# Editing a nanobody against a Vibrio DNA alkylation repair enzyme

Target, a DNA alkylation repair enzyme from Vibrio (possibly one domain): MHDWSLEVKQALEPLKNNDNAIFMKAYMRDQYAFYGIQSGPRRDALKTLFSKQHLPKLDELADIVDELWSLPQREYQLVAVDLLIKQKKVLPESFLHHVERWIRQSHGGTQ

Starting nanobody, numbered sequentially rather than by an antibody scheme: EVQLVESGGGVVQPGGSLRLSCVASRIDSGIFRVAWYRQTPGNQRDWLATIGILGGKVYADSVKGRFTVSRDNAKNTVYLQMNSLRPEDTALYYCRDNPNNYWGQGTLVTVSS

Co-folded model of the target and the binder:
């Protein structure tokens, strides 16, 4: 697993909130696992990783998003979306093929 | 209807190895992400490992270093190689391509003397 993906995992694991996770899972009809982390605390915990100095290289971006998308908790997919938005102006057009594949699998999953 | 079928379960001694297969039949979208889970009686299903669409591999801490996920695209098959098996690995094992699919029957792994 890429160091950037591992650092995301290490930053989010301590923020797990079991009560929120149970509520979020029930709200989404039990289709997803959750840590129970709200968007504010999630983004605060990842602020350094999203700084210019710590963003992943463009040639690693697809592999990092694939890893995040492959983890079971929904918060990782939301991080992947945040990362793609952060990098949107520098993404090559060919990258759209990867995004379509990830979204297709998630929409088969109700979102 | 049913897209993925698990097989390769059996009885193995502690310290042994076993290779599970997840065979996909007629996947129209070409999506080939597969996640492995296991379940013991009275408990929720535990995530073990995923191989992503681009071949990224992620593992639960409980199996990292002992289990390896791999894919053979020519055979539409994903494998779970399980090494250094322990009695606590005894469970019903499932593979799944997305969170909306119903769980199949699974394949039983028993680690016992």
């Amino acid at each position: 697993m890429h160091d950037w993906s591992l650092e995301v995992k290490q930053a989010l694991e301590p923020l797990k909130n079991n009560d929120n996770a149970i509520f979020m899972k029930a709200y989404m009809r039990d289709q997803y696992a959750f840590y129970g982390i709200q968007s504010g605390p999630r983004r605060d915990a990842l602020k350094t990783l999203f700084s210019k100095q710590h963003l992943p290289k463009l040639d690693e971006l697809a592999d990092i998003v694939d890893e995040l998308w492959s983890l079971p908790q929904r918060e990782y997919q939301l991080v992947a979306v945040d990362l793609l938005i952060k990098q949107k102006k520098v993404l090559p057009e060919s990258f759209l093929h990867h995004v379509e594949r990830w979204i297709r699998q998630s929409h088969g999953g109700t979102q | 209807e049913v897209q993925l079928v698990e097989s390769g379960g059996g009885v193995v001694q502690p310290g042994g190895s076993l290779r599970l297969s997840c065979v996909a039949s007629r996947i129209d979208s070409g999506i080939f992400r597969v996640a492995w889970y296991r379940q013991t009686p009275g408990n929720q299903r535990d995530w073990l490992a995923t191989i992503g669409i681009l071949g990224g591999k992620v593992y639960a801490d409980s199996v990292k270093g002992r289990f390896t996920v791999s894919r053979d695209n020519a055979k539409n098959t994903v494998y779970l190689q399980m090494n250094s098996l322990r009695p606590e690995d005894t469970a019903l094992y499932y593979c799944r391509d997305n969170p909306n699919n119903y769980w199949g029957q699974g394949t039983l792994v028993t680690v016992s003397s």

All structures and outcomes here are a model's predictions, unverified by experiment.

## L54->H and G55->V

Is there any binding benefit from L54->H and G55->V over the reference, meaning the best design so far?

Result: None. They are a large predicted liability.

In the binder's CDR2 loop, L54 rests against target A62, D66, H98 and W102, and the backbones of both edited residues hydrogen-bond to target D66. The mutant has no reliable placement. Histidine's polarity or valine's bulk could be responsible.

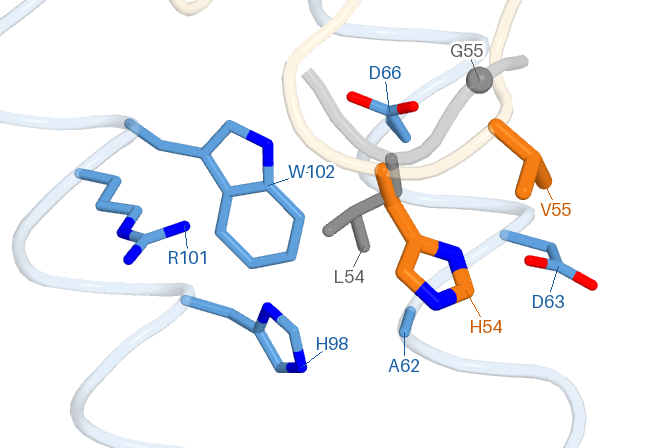
L54->H and G55->V near target D66, H98 and W102, with old side chains gray, new ones orange and target residues blue. Throughout, dashed lines are the polar contacts of just the one model drawn; the discussion ignores those that don't recur across predictions.

## L54->N

In what direction, if any, would L54->N move binding?

Result: Sharply downward, the model predicts.

Changing this leucine alone is enough to lose a credible complex. Asparagine is similar in size but polar, so the patch around target W102 probably needs a hydrophobic partner.

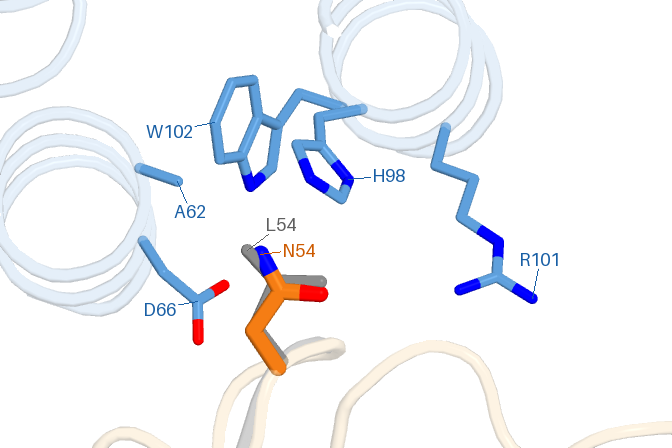
L54->N overlaid on the reference pose, near target A62, H98 and W102.

## G56->A, N98->M and P99->N

Do G56->A, N98->M and P99->N affect how the nanobody binds?

Result: They seem to: predicted binding improves, and this mutant becomes the reference.

Binder A56 keeps its backbone bond to target D66 and adds packing against D66 and E67. In CDR3, N99 hydrogen-bonds to target Q105, where proline only grazed target Q31 and Y32. Binder M98 has no lasting contact, while binder R96 gains a bond to the target's Q31 backbone. This mutant alone cannot apportion the credit.

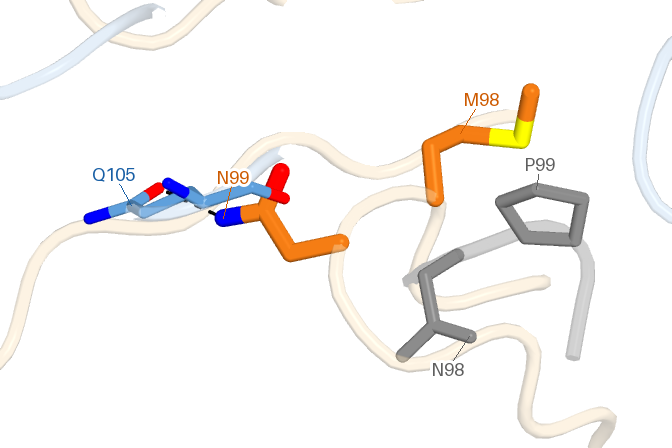
P99->N and N98->M with target Q105, the old binder overlaid on the new pose.

## I53->K

Imagine a binder differing from the reference only by I53->K. How would its affinity compare?

Result: Its predicted affinity is far lower.

Binder I53 lies against target R101, W102 and Q105, with its backbone bonded to D66. With lysine, the model finds no convincing arrangement. A long, positive side chain probably sits badly beside the target's positive R101.

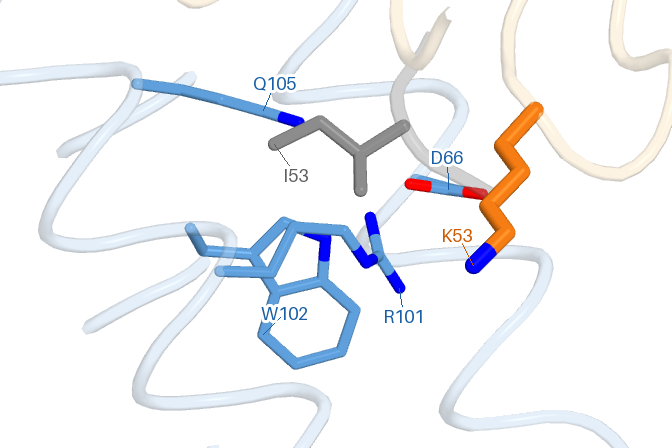
I53->K near target D66, R101, W102 and Q105.

## R33->L

Is the nanobody a worse binder after R33->L?

Result: Yes, it is predicted to bind far worse.

R33, in the binder's CDR1, lies against target W69 and hydrogen-bonds to its backbone. Leucine is shorter and cannot donate that bond, which may explain why the mutant finds no dependable position.

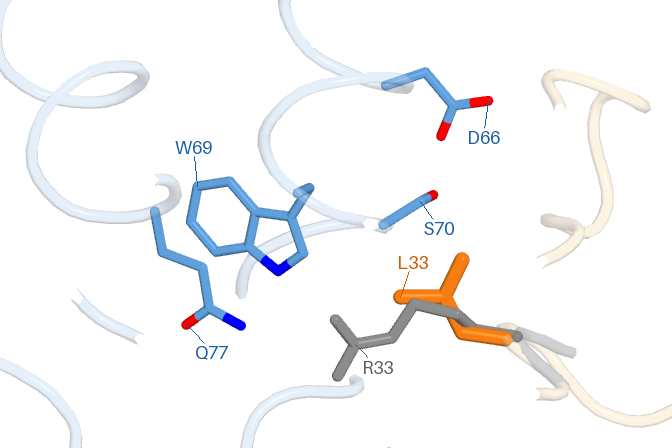
R33->L overlaid on the reference pose, near target W69 and S70.

## R33->L and G55->K

Does any benefit come from pairing R33->L with G55->K?

Result: None. The modelled penalty is large.

The reference's bonds from R33 to target W69 and from G55 to target D66 give way to an uncertain complex. R33->L does this unaided, so lysine's own effect is unknown, beyond offering no rescue.

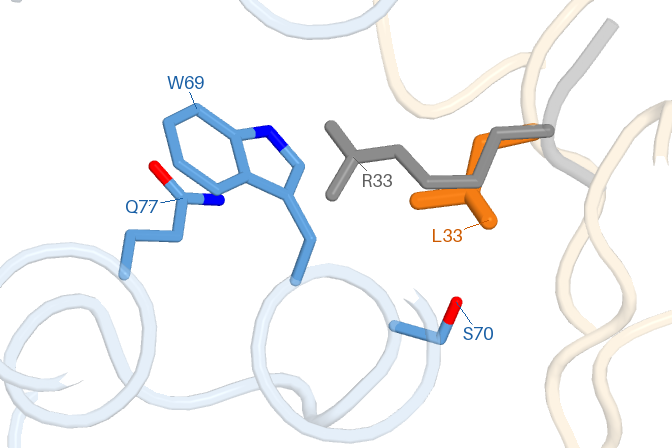
R33->L from the double mutant, overlaid on the reference pose near target W69, S70 and Q77.

## I31->L, I53->V and L54->I

Which way, if any, would I31->L, I53->V and L54->I move binding?

Result: Steeply downward, by prediction.

Binder I31 and I53 both touch target R101, while I53 and L54 share target W102. All three replacements remain hydrophobic, yet no reliable fit emerges. Shape apparently matters too, though no single edit can be blamed.

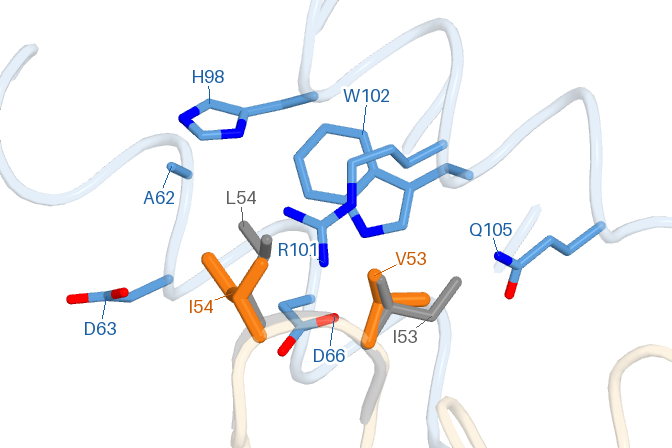
L54->I and I53->V overlaid on the reference pose, near target H98, R101 and W102.

## N99->Y

Does N99->Y affect binding?

Result: It seems to: predicted binding weakens.

Tyrosine lies against target R104 and Q105, and its backbone bonds to target H107, but asparagine's hydrogen bond to Q105 disappears. A compact polar group may suit this target loop better than an aromatic ring.

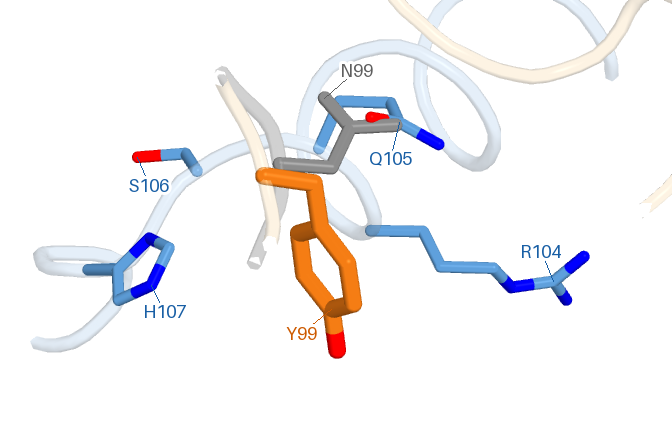
N99->Y near target R104, Q105 and H107.

## L54->I, N99->Y and N101->L

Picture the reference with L54->I, N99->Y and N101->L. How would its affinity compare?

Result: Much lower affinity is expected.

No credible complex forms. N99->Y alone keeps one, so the other edits probably add harm. Binder N101 only brushes target Q31, making the well-packed L54 the likelier sensitive spot, though this is unproven.

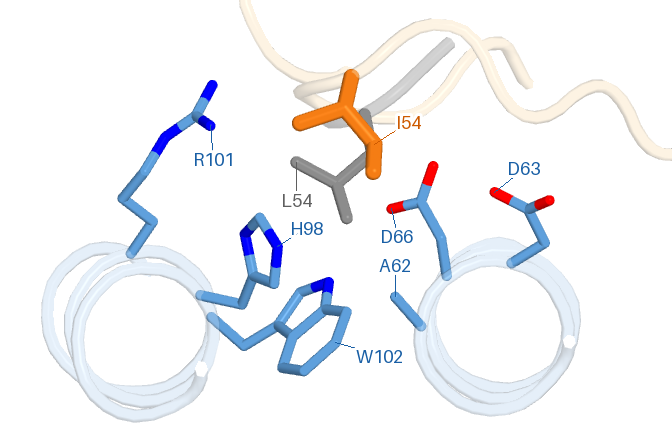
L54->I overlaid on the reference pose, near target A62, H98 and W102.

## R33->N and Y59->R

Do R33->N and Y59->R make a worse binder?

Result: Yes, far worse in the model.

The mutant cannot be placed with confidence. Binder Y59 has no regular target contact, so suspicion falls on position 33. Asparagine can donate hydrogen bonds but probably lacks arginine's reach toward target W69.

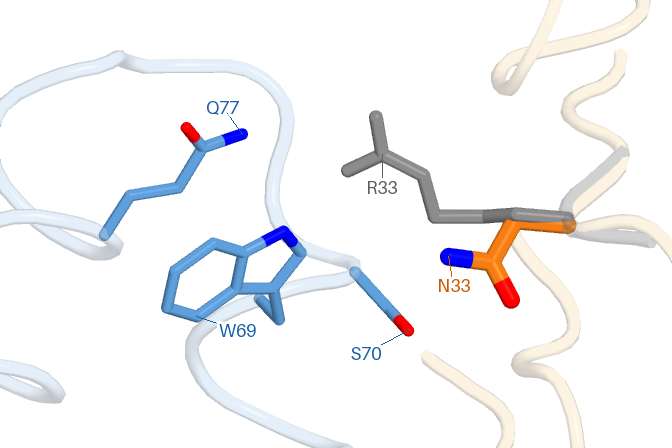
R33->N overlaid on the reference pose, near target W69, S70 and Q77.

## V34->M and I53->T

Is there any benefit from V34->M and I53->T?

Result: Yes, a predicted benefit, and both edits enter the reference.

Threonine is branched like isoleucine, but smaller and more polar. It keeps the backbone bond to target D66 and the packing on R101 and W102, while releasing Q105. Binder position 34 makes no steady contact with either side chain. Binder K64 is also no longer near the like-charged target K9. Either edit could be responsible for the gain.

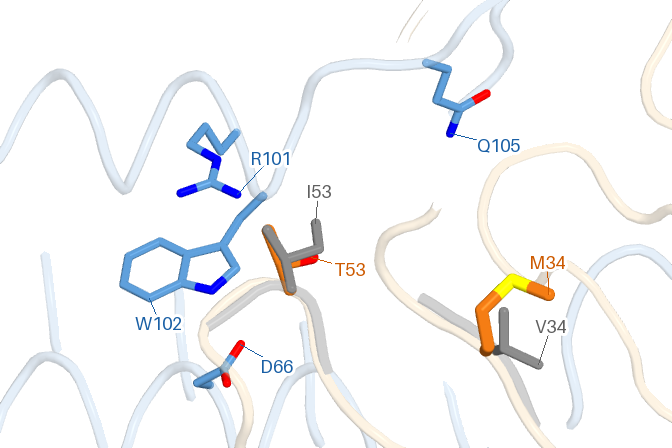
I53->T and V34->M, with target D66, R101, W102 and Q105.

## A56->G

In what direction, if any, would reverting with A56->G move binding?

Result: Far downward, according to the model.

Glycine keeps the backbone bond to target D66 but loses the packing against D66 and E67. Alanine's methyl group probably supplies a snug fit and may also stiffen CDR2. This suggests that G56->A contributed to the earlier gain.

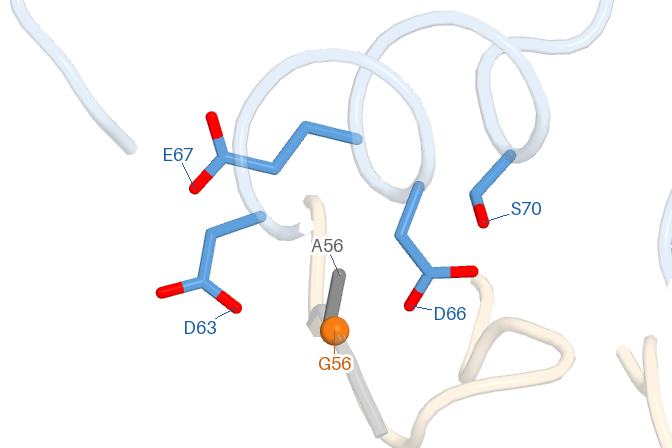
A56->G near target D66, E67 and S70.

## S29->F

Does S29->F change how the nanobody binds?

Result: It seems to: modelled binding improves, and the reference now carries F29.

Serine only skims target R104, and phenylalanine has no steady target contact. The gains appear nearby: binder I31 now meets target R104, and binder F32 meets target Q105 and S106. The ring probably acts indirectly, by reshaping CDR1.

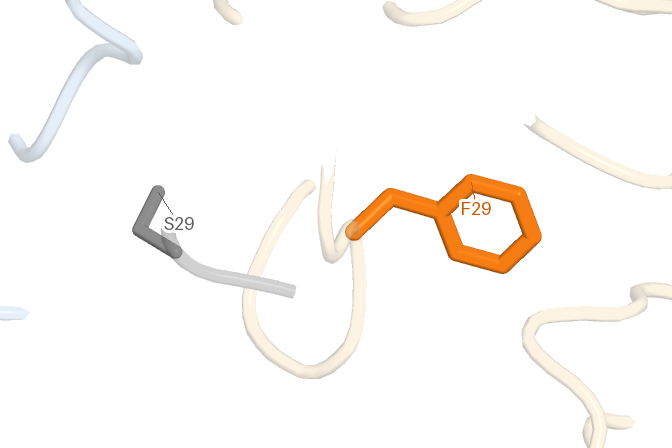
S29->F, the old binder overlaid on the new pose, with no target residue close enough to draw.

## R33->Y

Suppose a binder differs from the reference only by R33->Y. How would its affinity compare?

Result: It is predicted to be much lower.

Tyrosine offers a ring and a hydroxyl, yet yields no trustworthy complex. Like leucine and asparagine, it presumably cannot reproduce the long, flexible, charged side chain that lies along target W69 and bonds to its backbone.

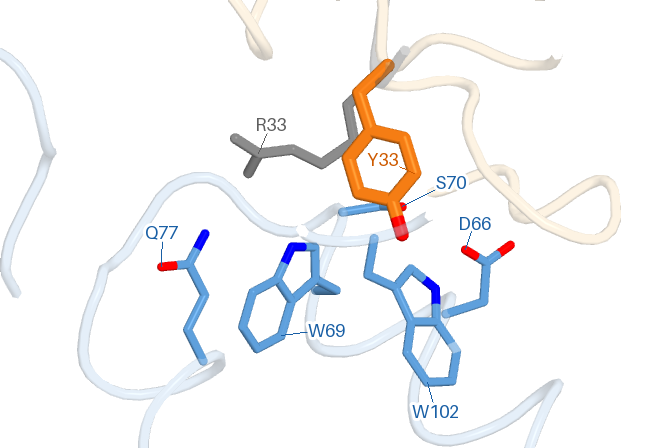
R33->Y overlaid on the reference pose, near target W69, S70 and W102.

## F32->S

Is the binder worse after F32->S?

Result: Yes, it is expected to bind worse.

Binder F32 covers target R104, Q105 and S106, whereas serine holds none of them. Binder I31 and T53 gain hydrogen bonds to target Q105, but packing is lost at target P72 and between T53 and target W102. The new bonds apparently cannot repay the lost surface.

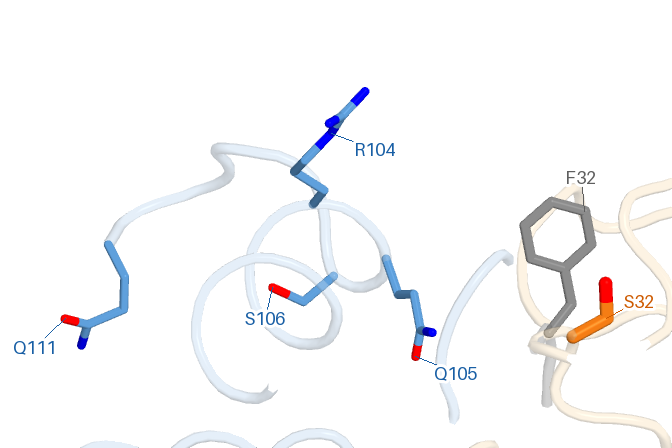
F32->S near target R104, Q105 and S106.

## D28->E, A56->P and N99->F

Does binding benefit from D28->E, A56->P and N99->F?

Result: No. Together they are a major predicted liability.

The model settles on no reliable complex. Binder D28 has no lasting contact, but A56 bonds through its backbone to target D66, and proline lacks the amide hydrogen such a bond would use. Phenylalanine cannot make N99's side-chain bond, now to the backbone of target R104. Either loss could matter.

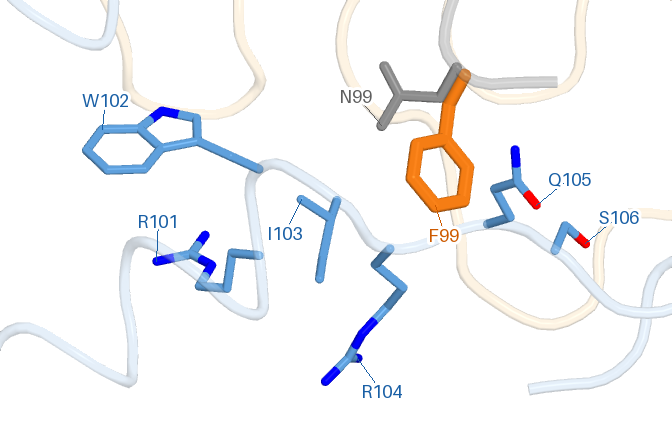
N99->F overlaid on the reference pose, near target R104, Q105 and S106.

## F32->S, T53->I and N99->D

Where, if anywhere, would F32->S, T53->I and N99->D move binding?

Result: A long way downward, in the prediction.

The binder shifts on the target. S32 loses the ring's contacts, I53 leaves target R101 and W102 for F95 and H98, and D99 trades bonds to target R104 and Q105 for contact with target H98. Losing two holds on the same target loop may allow the slide, but the edits' shares cannot be separated.

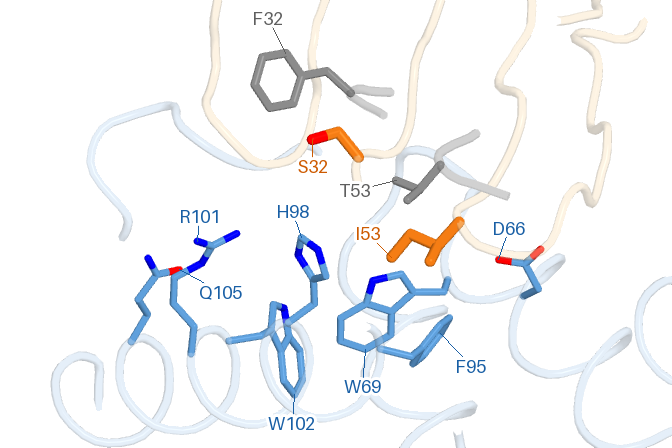
T53->I and F32->S near target F95, H98, R101 and W102.

## What this target wants

The best design is the S29->F mutant, which also carries V34->M, I53->T, G56->A, N98->M and P99->N. It is predicted to bind far better than the starting nanobody.

Final sequence: EVQLVESGGGVVQPGGSLRLSCVASRIDFGIFRMAWYRQTPGNQRDWLATIGTLGAKVYADSVKGRFTVSRDNAKNTVYLQMNSLRPEDTALYYCRDMNNNYWGQGTLVTVSS

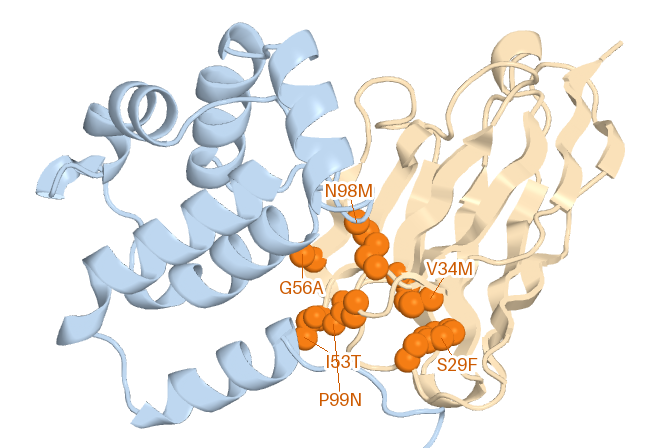
The final complex, with the target pale blue, the binder pale orange and side chains that differ from the start as orange spheres.

The predictions favor a CDR2 whose backbone, from 53 to 56, hydrogen-bonds to target D66. They favor leucine at 54 against target A62, H98 and W102, and alanine at 56 against D66 and E67. A compact, uncharged residue such as threonine suits 53, and G55 is best retained, though it is never edited alone.

In CDR1, they favor arginine at 33 for target W69, and a ring at 32 for the target loop from R104 to S106, probably helped indirectly by F29. Binder I31 and the small, polar N99 and N100 hold that same loop. Binder W47, T50, V58 and D61 add contacts, but their alternatives are untested.

The model argues against lysine at 53, a polar residue at 54, glycine at 56, serine at 32, an aromatic ring at 99 and replacing R33. Even conservative hydrophobic swaps deserve caution when made together around target R101 and W102.